Side-chain edits in a minibinder against a VapC family toxin

The target was a type II toxin-antitoxin system VapC family toxin from Chloroflexota.

Target sequence: MPELALLDESVLVQYMAGDDGARMLIDKLLAGEVSLALTASTALHLWSHHVSDRKAEIHMSAMIRFIEQIPLTGDLAKIAGSIQARNRPDVSDEHEEIRLAELKAVNAATALETGMPIYSRDVDWYEGLGCQALSY

Starting binder sequence: GLRISDDEWEILDELVEEFRRGLERLGQASGPNAPPGARLIEDFRQNLRDALLDLFREAAEAAAR

Predicted starting complex, target first:
Amino acid sequence: MPELALLDESVLVQYMAGDDGARMLIDKLLAGEVSLALTASTALHLWSHHVSDRKAEIHMSAMIRFIEQIPLTGDLAKIAGSIQARNRPDVSDEHEEIRLAELKAVNAATALETGMPIYSRDVDWYEGLGCQALSY
Amino acid sequence: GLRISDDEWEILDELVEEFRRGLERLGQASGPNAPPGARLIEDFRQNLRDALLDLFREAAEAAAR
Repeated sequence: MPELALLDESVLVQYMAGDDGARMLIDKLLAGEVSLALTASTALHLWSHHVSDRKAEIHMSAMIRFIEQIPLTGDLAKIAGSIQARNRPDVSDEHEEIRLAELKAVNAATALETGMPIYSRDVDWYEGLGCQALSY
Repeated sequence: GLRISDDEWEILDELVEEFRRGLERLGQASGPNAPPGARLIEDFRQNLRDALLDLFREAAEAAAR
């Protein structure tokens, strides 16, 4: 079995938008050449914010069947919270920015604790925390 | 209902065709000396059908509350 890698939220969003890099990664997933996982927090984000019509719902439901989901445990939540606290800018309070920062912190915590690499367009951020990051 | 409509079949067919084109892009669709991965394509079609029927079942259960 290929080594399991984590996706950030951008991969499926870009795939649904027709991005060539995301499409190639998903082609490999569906052909069995890579194995991919999502955190539960990323799945929640995708269902909440990126499924706006029937076609998108069918697409997401189909794709999710090929992707493992990683639960958010209390231990992971503590690690993610510590990451976010240490990396929060001194500015408050854009709700969307805070939500996306939390998502990235959960992804980083999961990658660090499992040893999984993570596919993202924000490679420098994840590498700065000690994660193995892969571009797509 | 718990049936896949003509419109939904059309969406599924588009996704299967995109998967087939993806296998061609990868050049690794099947084993040695074989045509593009017909078994992979059929397995993908079956997974799409099952995903959609599960989605319908979940919606029907939610509506029954």

All structures and changes in binding described here were predicted by computer, and none was measured.

The first mutant carried the binder edit F44N, which was predicted to diminish binding. In the starting design, F44 on the binder's second helix lay against target L30 and F66. With asparagine there, the binder could not be placed reliably on the target. A small polar amide was probably a poor substitute for an aromatic ring on this hydrophobic patch. The starting design remained the parent, the best design so far and the basis for the next edit.

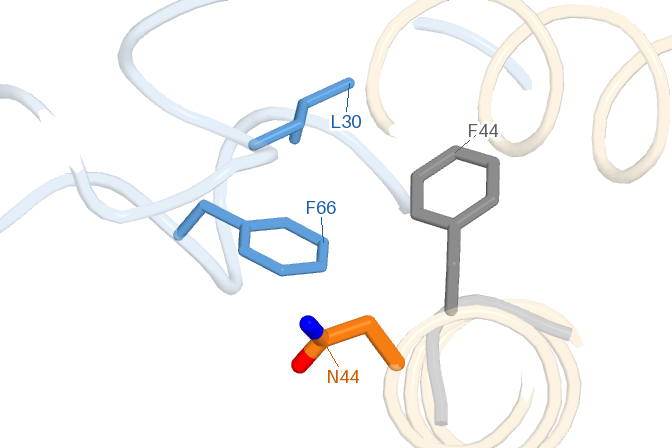
Binder F44N, laid onto the starting design's pose, is shown with target L30 and F66, with the old side chain gray, the new one orange and the target's residues blue. Here and below, any dashes link polar atoms that lie close in one sampled model; only those that persist from model to model count as bonds in the text.

Predicted affinity also fell with L15E, on the first helix. The leucine had rested against target H59, whereas the glutamate mutant had no dependable modelled position. The likely cost was putting a charge where a nonpolar side chain had been sheltered from water.

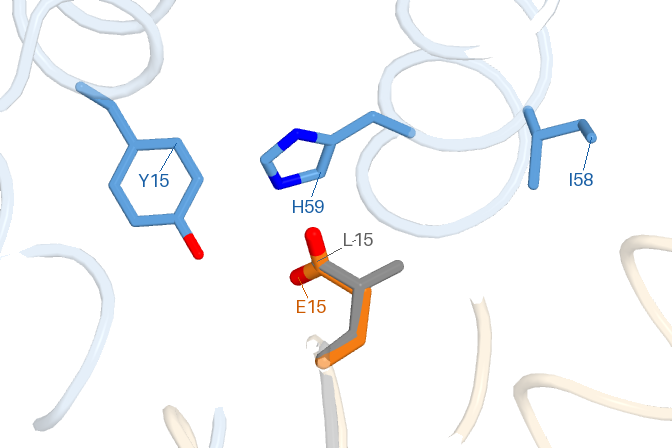
Binder L15E is shown with target Y15, I58 and H59.

E14D left predicted binding about the same. The glutamate had formed a salt bridge with target K55, which the shorter aspartate hardly reached. Elsewhere, binder D50 gained a salt bridge with target R65, which, along with small packing shifts, may have offset the loss. The edit was not kept.

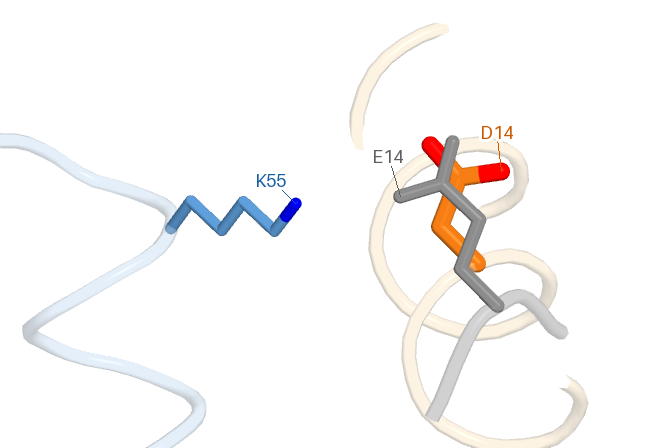
Binder E14D is shown with target K55.

With E8I, predicted affinity fell. Binder E8 had made a salt bridge with target R54, a pairing that isoleucine cannot form. The mutant's structure was too uncertain to read contacts from, but the result suggested that an acidic partner for this arginine mattered.

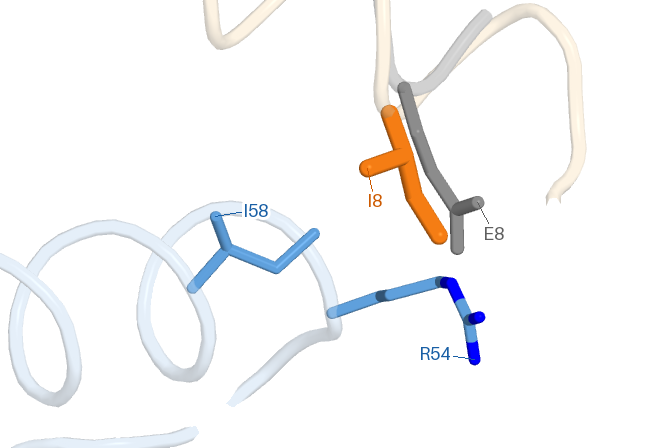
Binder E8I is shown with target R54 and I58.

N47A was predicted to boost binding and became the new parent. Both asparagine and alanine touched target F66, and a small methyl group plausibly suited that ring better than a polar amide. Contacts also shifted elsewhere: binder L15 reached target K55, binder L40 reached target A31, and binder A51 traded target R65 for S61, while binder F44 lost touch with target F66.

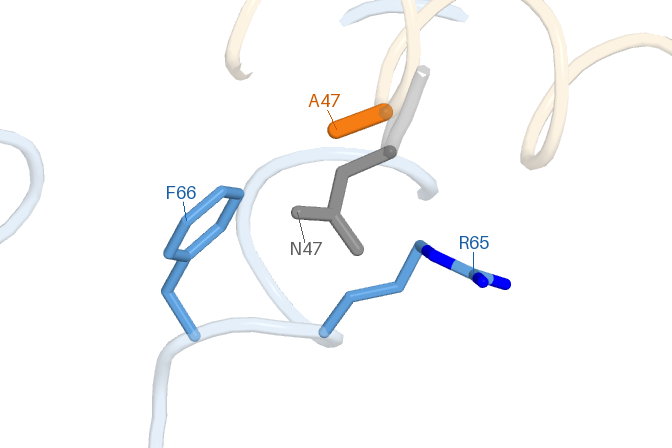
Binder N47A is shown with target R65 and F66.

On this new parent, L55K lowered predicted affinity. The leucine had packed against target E57 and I58, and no reliable complex emerged with lysine. Although lysine might seem a natural partner for the target's glutamate, the leucine's nonpolar packing was apparently worth more.

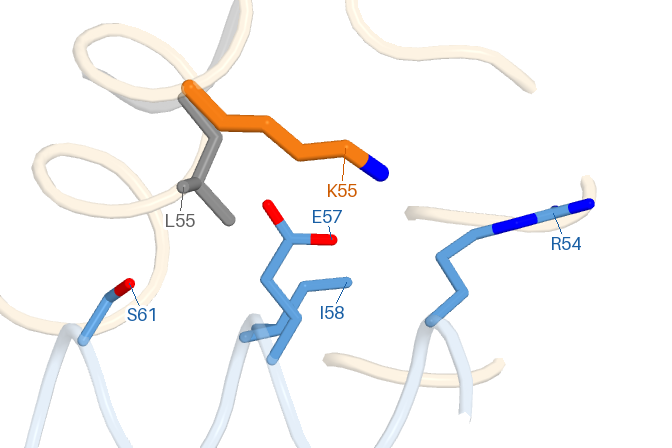
Binder L55K is shown with target R54, E57, I58 and S61.

A47E was predicted to diminish binding. It replaced the alanine beside target F66 with a longer, charged side chain, and the binder's placement became uncertain. Together with the earlier asparagine, this suggested that polar groups were unwelcome against that ring.

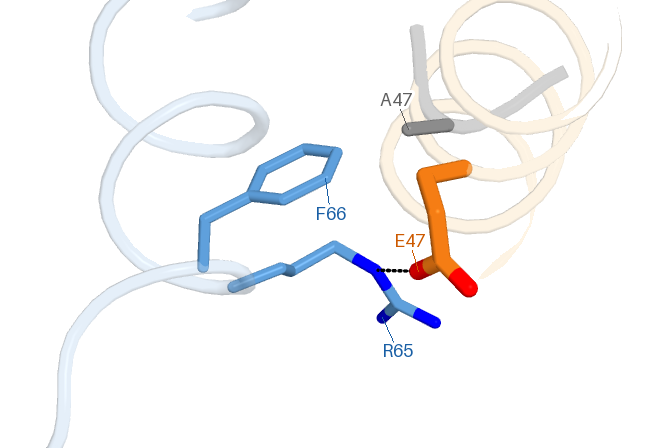
Binder A47E is shown with target R65 and F66.

The next mutant combined A51N with F56Y, and predicted affinity fell. Binder A51 had sat against target S61 and A62, while binder F56 only grazed target R54. Crowding at the alanine's site was a reasonable guess, but the mutant gave no trustworthy structure and the effects of the edits could not be separated.

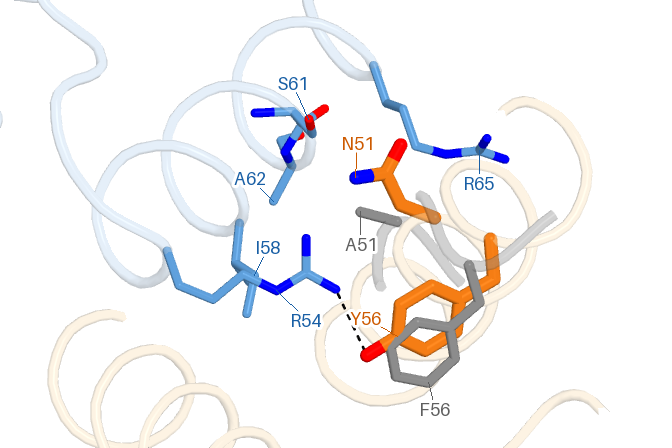
Binder A51N and F56Y are shown with target R54, I58, S61, A62 and R65.

A51S, made alone, was also predicted to diminish binding. Serine adds only a hydroxyl to the alanine that had faced target S61 and A62, yet the binder no longer settled into a clear position. Where helices meet closely, even a small polar group can be costly if it sheds water without finding a hydrogen bond, which may have happened here.

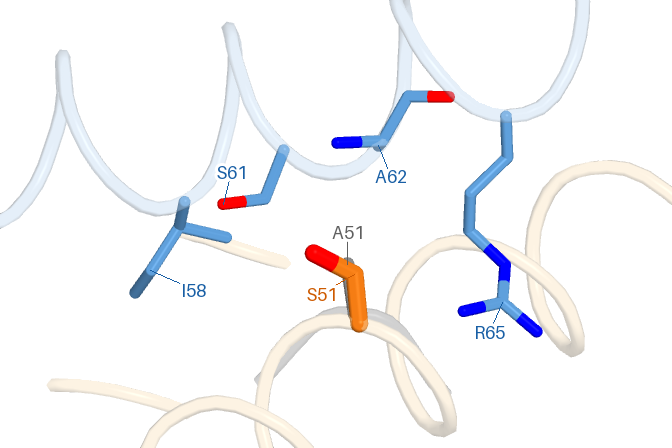
Binder A51S is shown with target I58, S61, A62 and R65.

Pairing L23F with L55K made predicted affinity fall sharply. Binder L23 had no lasting target contact in the parent, binder L55 had lain against target E57 and I58, and the mutant could not be positioned with confidence. Since L55K alone had cost less on the same parent, L23F seemed to add to the damage, for reasons the contacts did not explain.

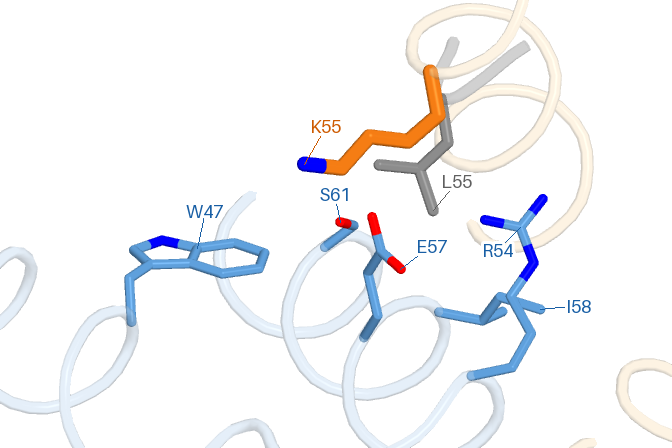
Binder L55K is shown with target W47, R54, E57, I58 and S61.

F19Y lowered predicted affinity. The phenylalanine had leaned on target L30, and the tyrosine mutant's contacts could not be established. Tyrosine keeps the ring, so the added hydroxyl was presumably too polar or too bulky for that spot.

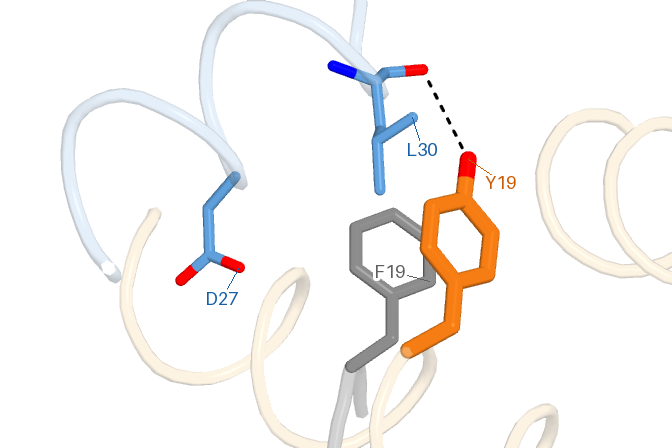
Binder F19Y is shown with target D27 and L30.

D43R was predicted to boost binding greatly. The aspartate had made no consistent contact with the target, whereas the arginine formed a hydrogen bond to the backbone of target L30. Arginine is long and can donate hydrogen bonds to a backbone carbonyl, which a charged aspartate cannot, and this probably helped anchor the binder. On the first helix, binder F19 gained packing and a backbone hydrogen bond with target R23, and binder L26 exchanged target K28 for D20. This mutant, carrying N47A and D43R, became the parent.

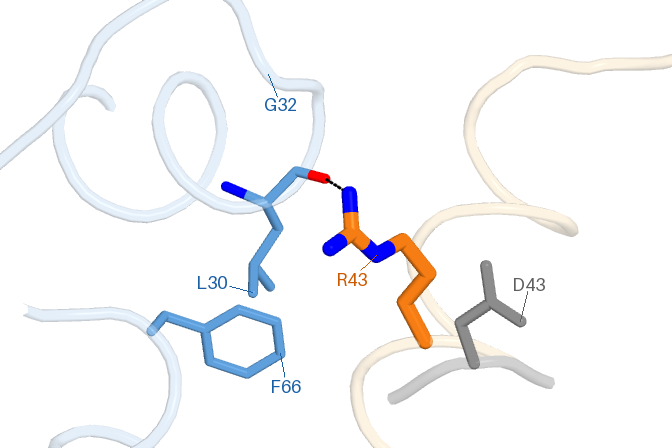
Binder D43R is shown with target L30, G32 and F66.

Predicted affinity fell steeply with A51Q. The glutamine still touched target S61 but gave up the alanine's contact with target A62. Packing was also lost along the helix, between binder F44 and target L30, binder D50 and target R65, and binder L55 and target I58. The longer side chain appeared to wedge the helices apart. Every replacement tried at binder position 51 was both larger and more polar than alanine, so either property could have mattered.

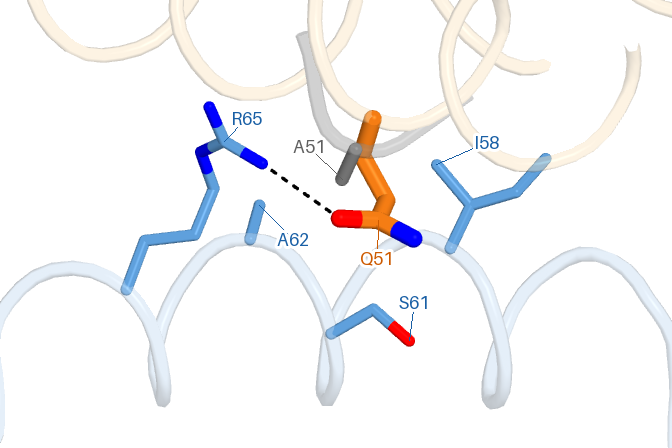
Binder A51Q is shown with target I58, S61, A62 and R65.

E8D and P36Y were made together, and predicted affinity rose. The aspartate kept the salt bridge with target R54 and added packing against target I58, consistent with a need for acidity at this position. The tyrosine lay against target A31, where the proline had made no steady contact. Binder L15 also reached target I58, and binder R43 now packed against target L30. Either edit or both could have produced the gain, and both were carried into the new parent.

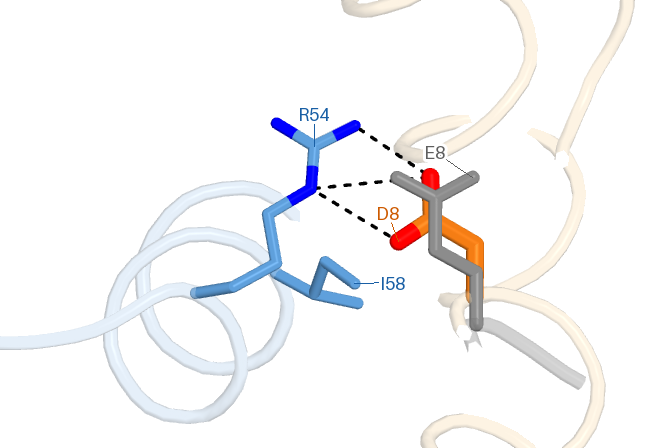
Binder E8D is shown with target R54 and I58.

L40F with A47F was predicted to diminish binding severely. Binder L40 had fitted against target D27, L30 and A31, and binder A47 against target A62 and F66. No convincing arrangement was found for the mutant. The large rings may have overfilled sites that were already snug, though neither edit was tested alone.

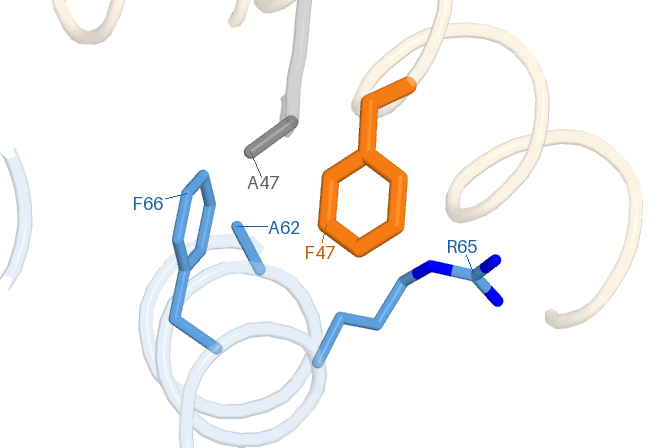
Binder A47F is shown with target A62, R65 and F66.

L15G brought a large fall in predicted affinity. The leucine had spanned target K55, I58 and H59, while glycine only brushed the histidine. The salt bridge from binder E14 to target K55 disappeared too, as did the packing of binder F44 against target H59. Glycine removes the side chain and tends to loosen a helix. Taken with L15E, the result pointed to a need for hydrophobic bulk here.

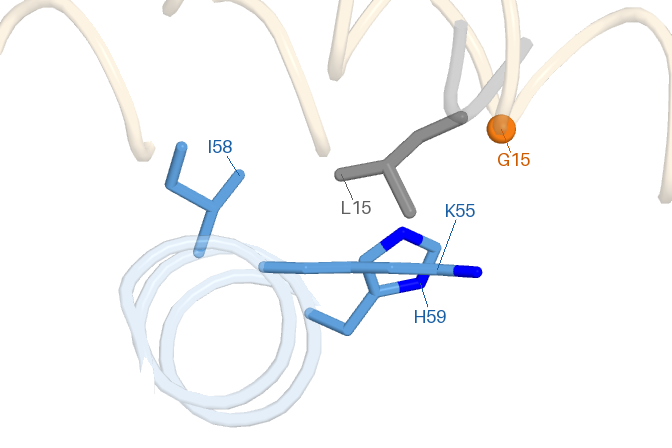
Binder L15G is shown with target K55, I58 and H59.

With L52V and F56V together, predicted binding was essentially unchanged. Binder V52 preserved the leucine's contact with target I58. Binder V56 just skimmed target R54, where the phenylalanine had had no stable contact. Binder L55 gained packing against target R54, and binder A47 lost it against target A62. The edited positions seemed to tolerate smaller nonpolar residues, but the parent was retained.

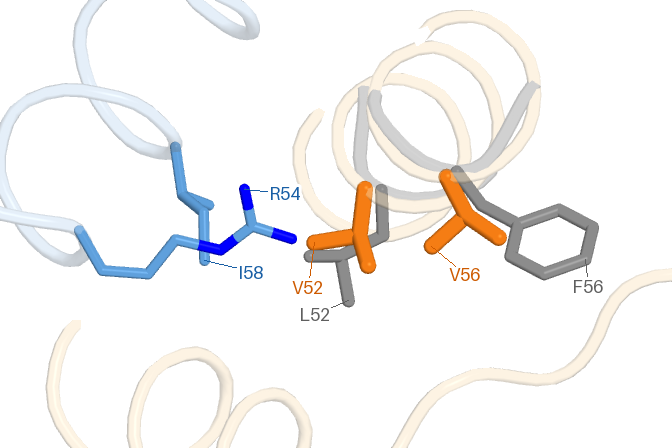
Binder L52V and F56V are shown with target R54 and I58.

Combining R43F and L55D was predicted to diminish binding greatly. The phenylalanine lost the arginine's hydrogen bond to the backbone of target L30 and made only glancing contact with target L30 and F66. The aspartate formed a salt bridge with target R54, but it gave up the leucine's packing and put a negative charge close to target E57. Binder L15 also lost target I58, while binder L23 gained target R23. Both edits had plausible costs, and their shares could not be assigned.

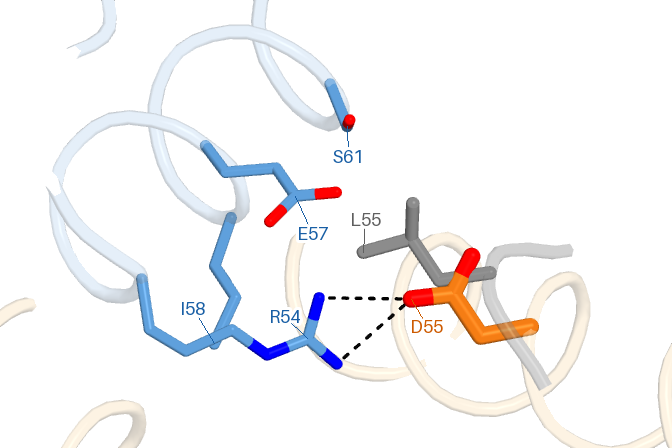
Binder L55D is shown with target R54, E57, I58 and S61.

Predicted affinity fell with L55V. In place of the leucine's packing against target E57 and I58, valine made only slight contact with target R54, and binder D8 lost its packing against target I58. Being nonpolar was apparently not enough here without leucine's reach, and the edit was dropped.

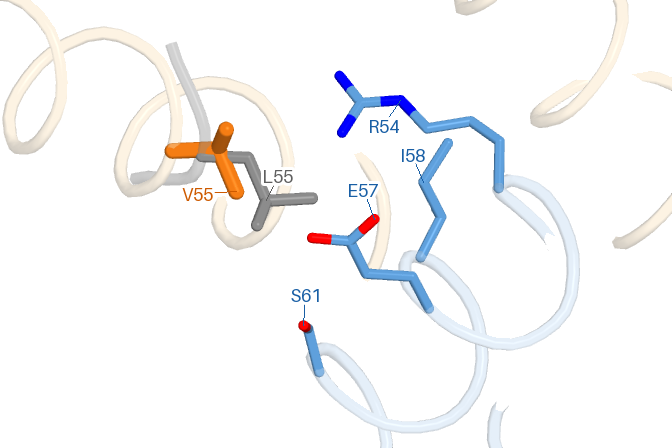
Binder L55V is shown with target R54, E57, I58 and S61.

The best design overall carried E8D, P36Y, D43R and N47A. Its predicted binding was far better than that of the starting design, and its interface was modelled with confidence.

Final binder sequence: GLRISDDDWEILDELVEEFRRGLERLGQASGPNAPYGARLIERFRQALRDALLDLFREAAEAAAR

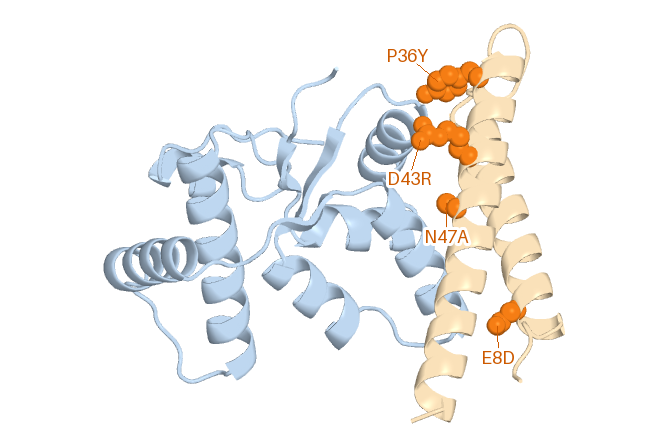
The whole final complex is shown with the target pale blue, the binder pale orange and the side chains changed by E8D, P36Y, D43R and N47A as orange spheres.

The predictions favored a binder that covered the target's helical surface around L30 and from I58 to F66 with nonpolar side chains of well-matched size. Binder L15 and L55 supplied leucines that reached target I58, with support from binder I11, L48 and L52, while binder F19, L40 and F44 gathered around target L30. At binder positions 47 and 51, facing target S61, A62 and F66, alanine fared best among the residues tried.

Around that core, the predictions favored an arginine at binder position 43 to reach the backbone of target L30, and an acidic residue at binder position 8 to pair with target R54. Binder Y36 against target A31 may have helped, although it was only tested alongside E8D. Further salt bridges joined binder E14 and E18 to target K55, binder D50 and D54 to target R65, and binder R25 to target D20. Binder positions 14, 52 and 56 tolerated smaller residues of similar character. The predictions argued against adding polarity or charge at binder positions 15, 19, 44, 47, 51 and 55, shortening the leucines at 15 and 55, removing the charge at 8, and adding bulk at 51 or, less certainly, at 40 and 47.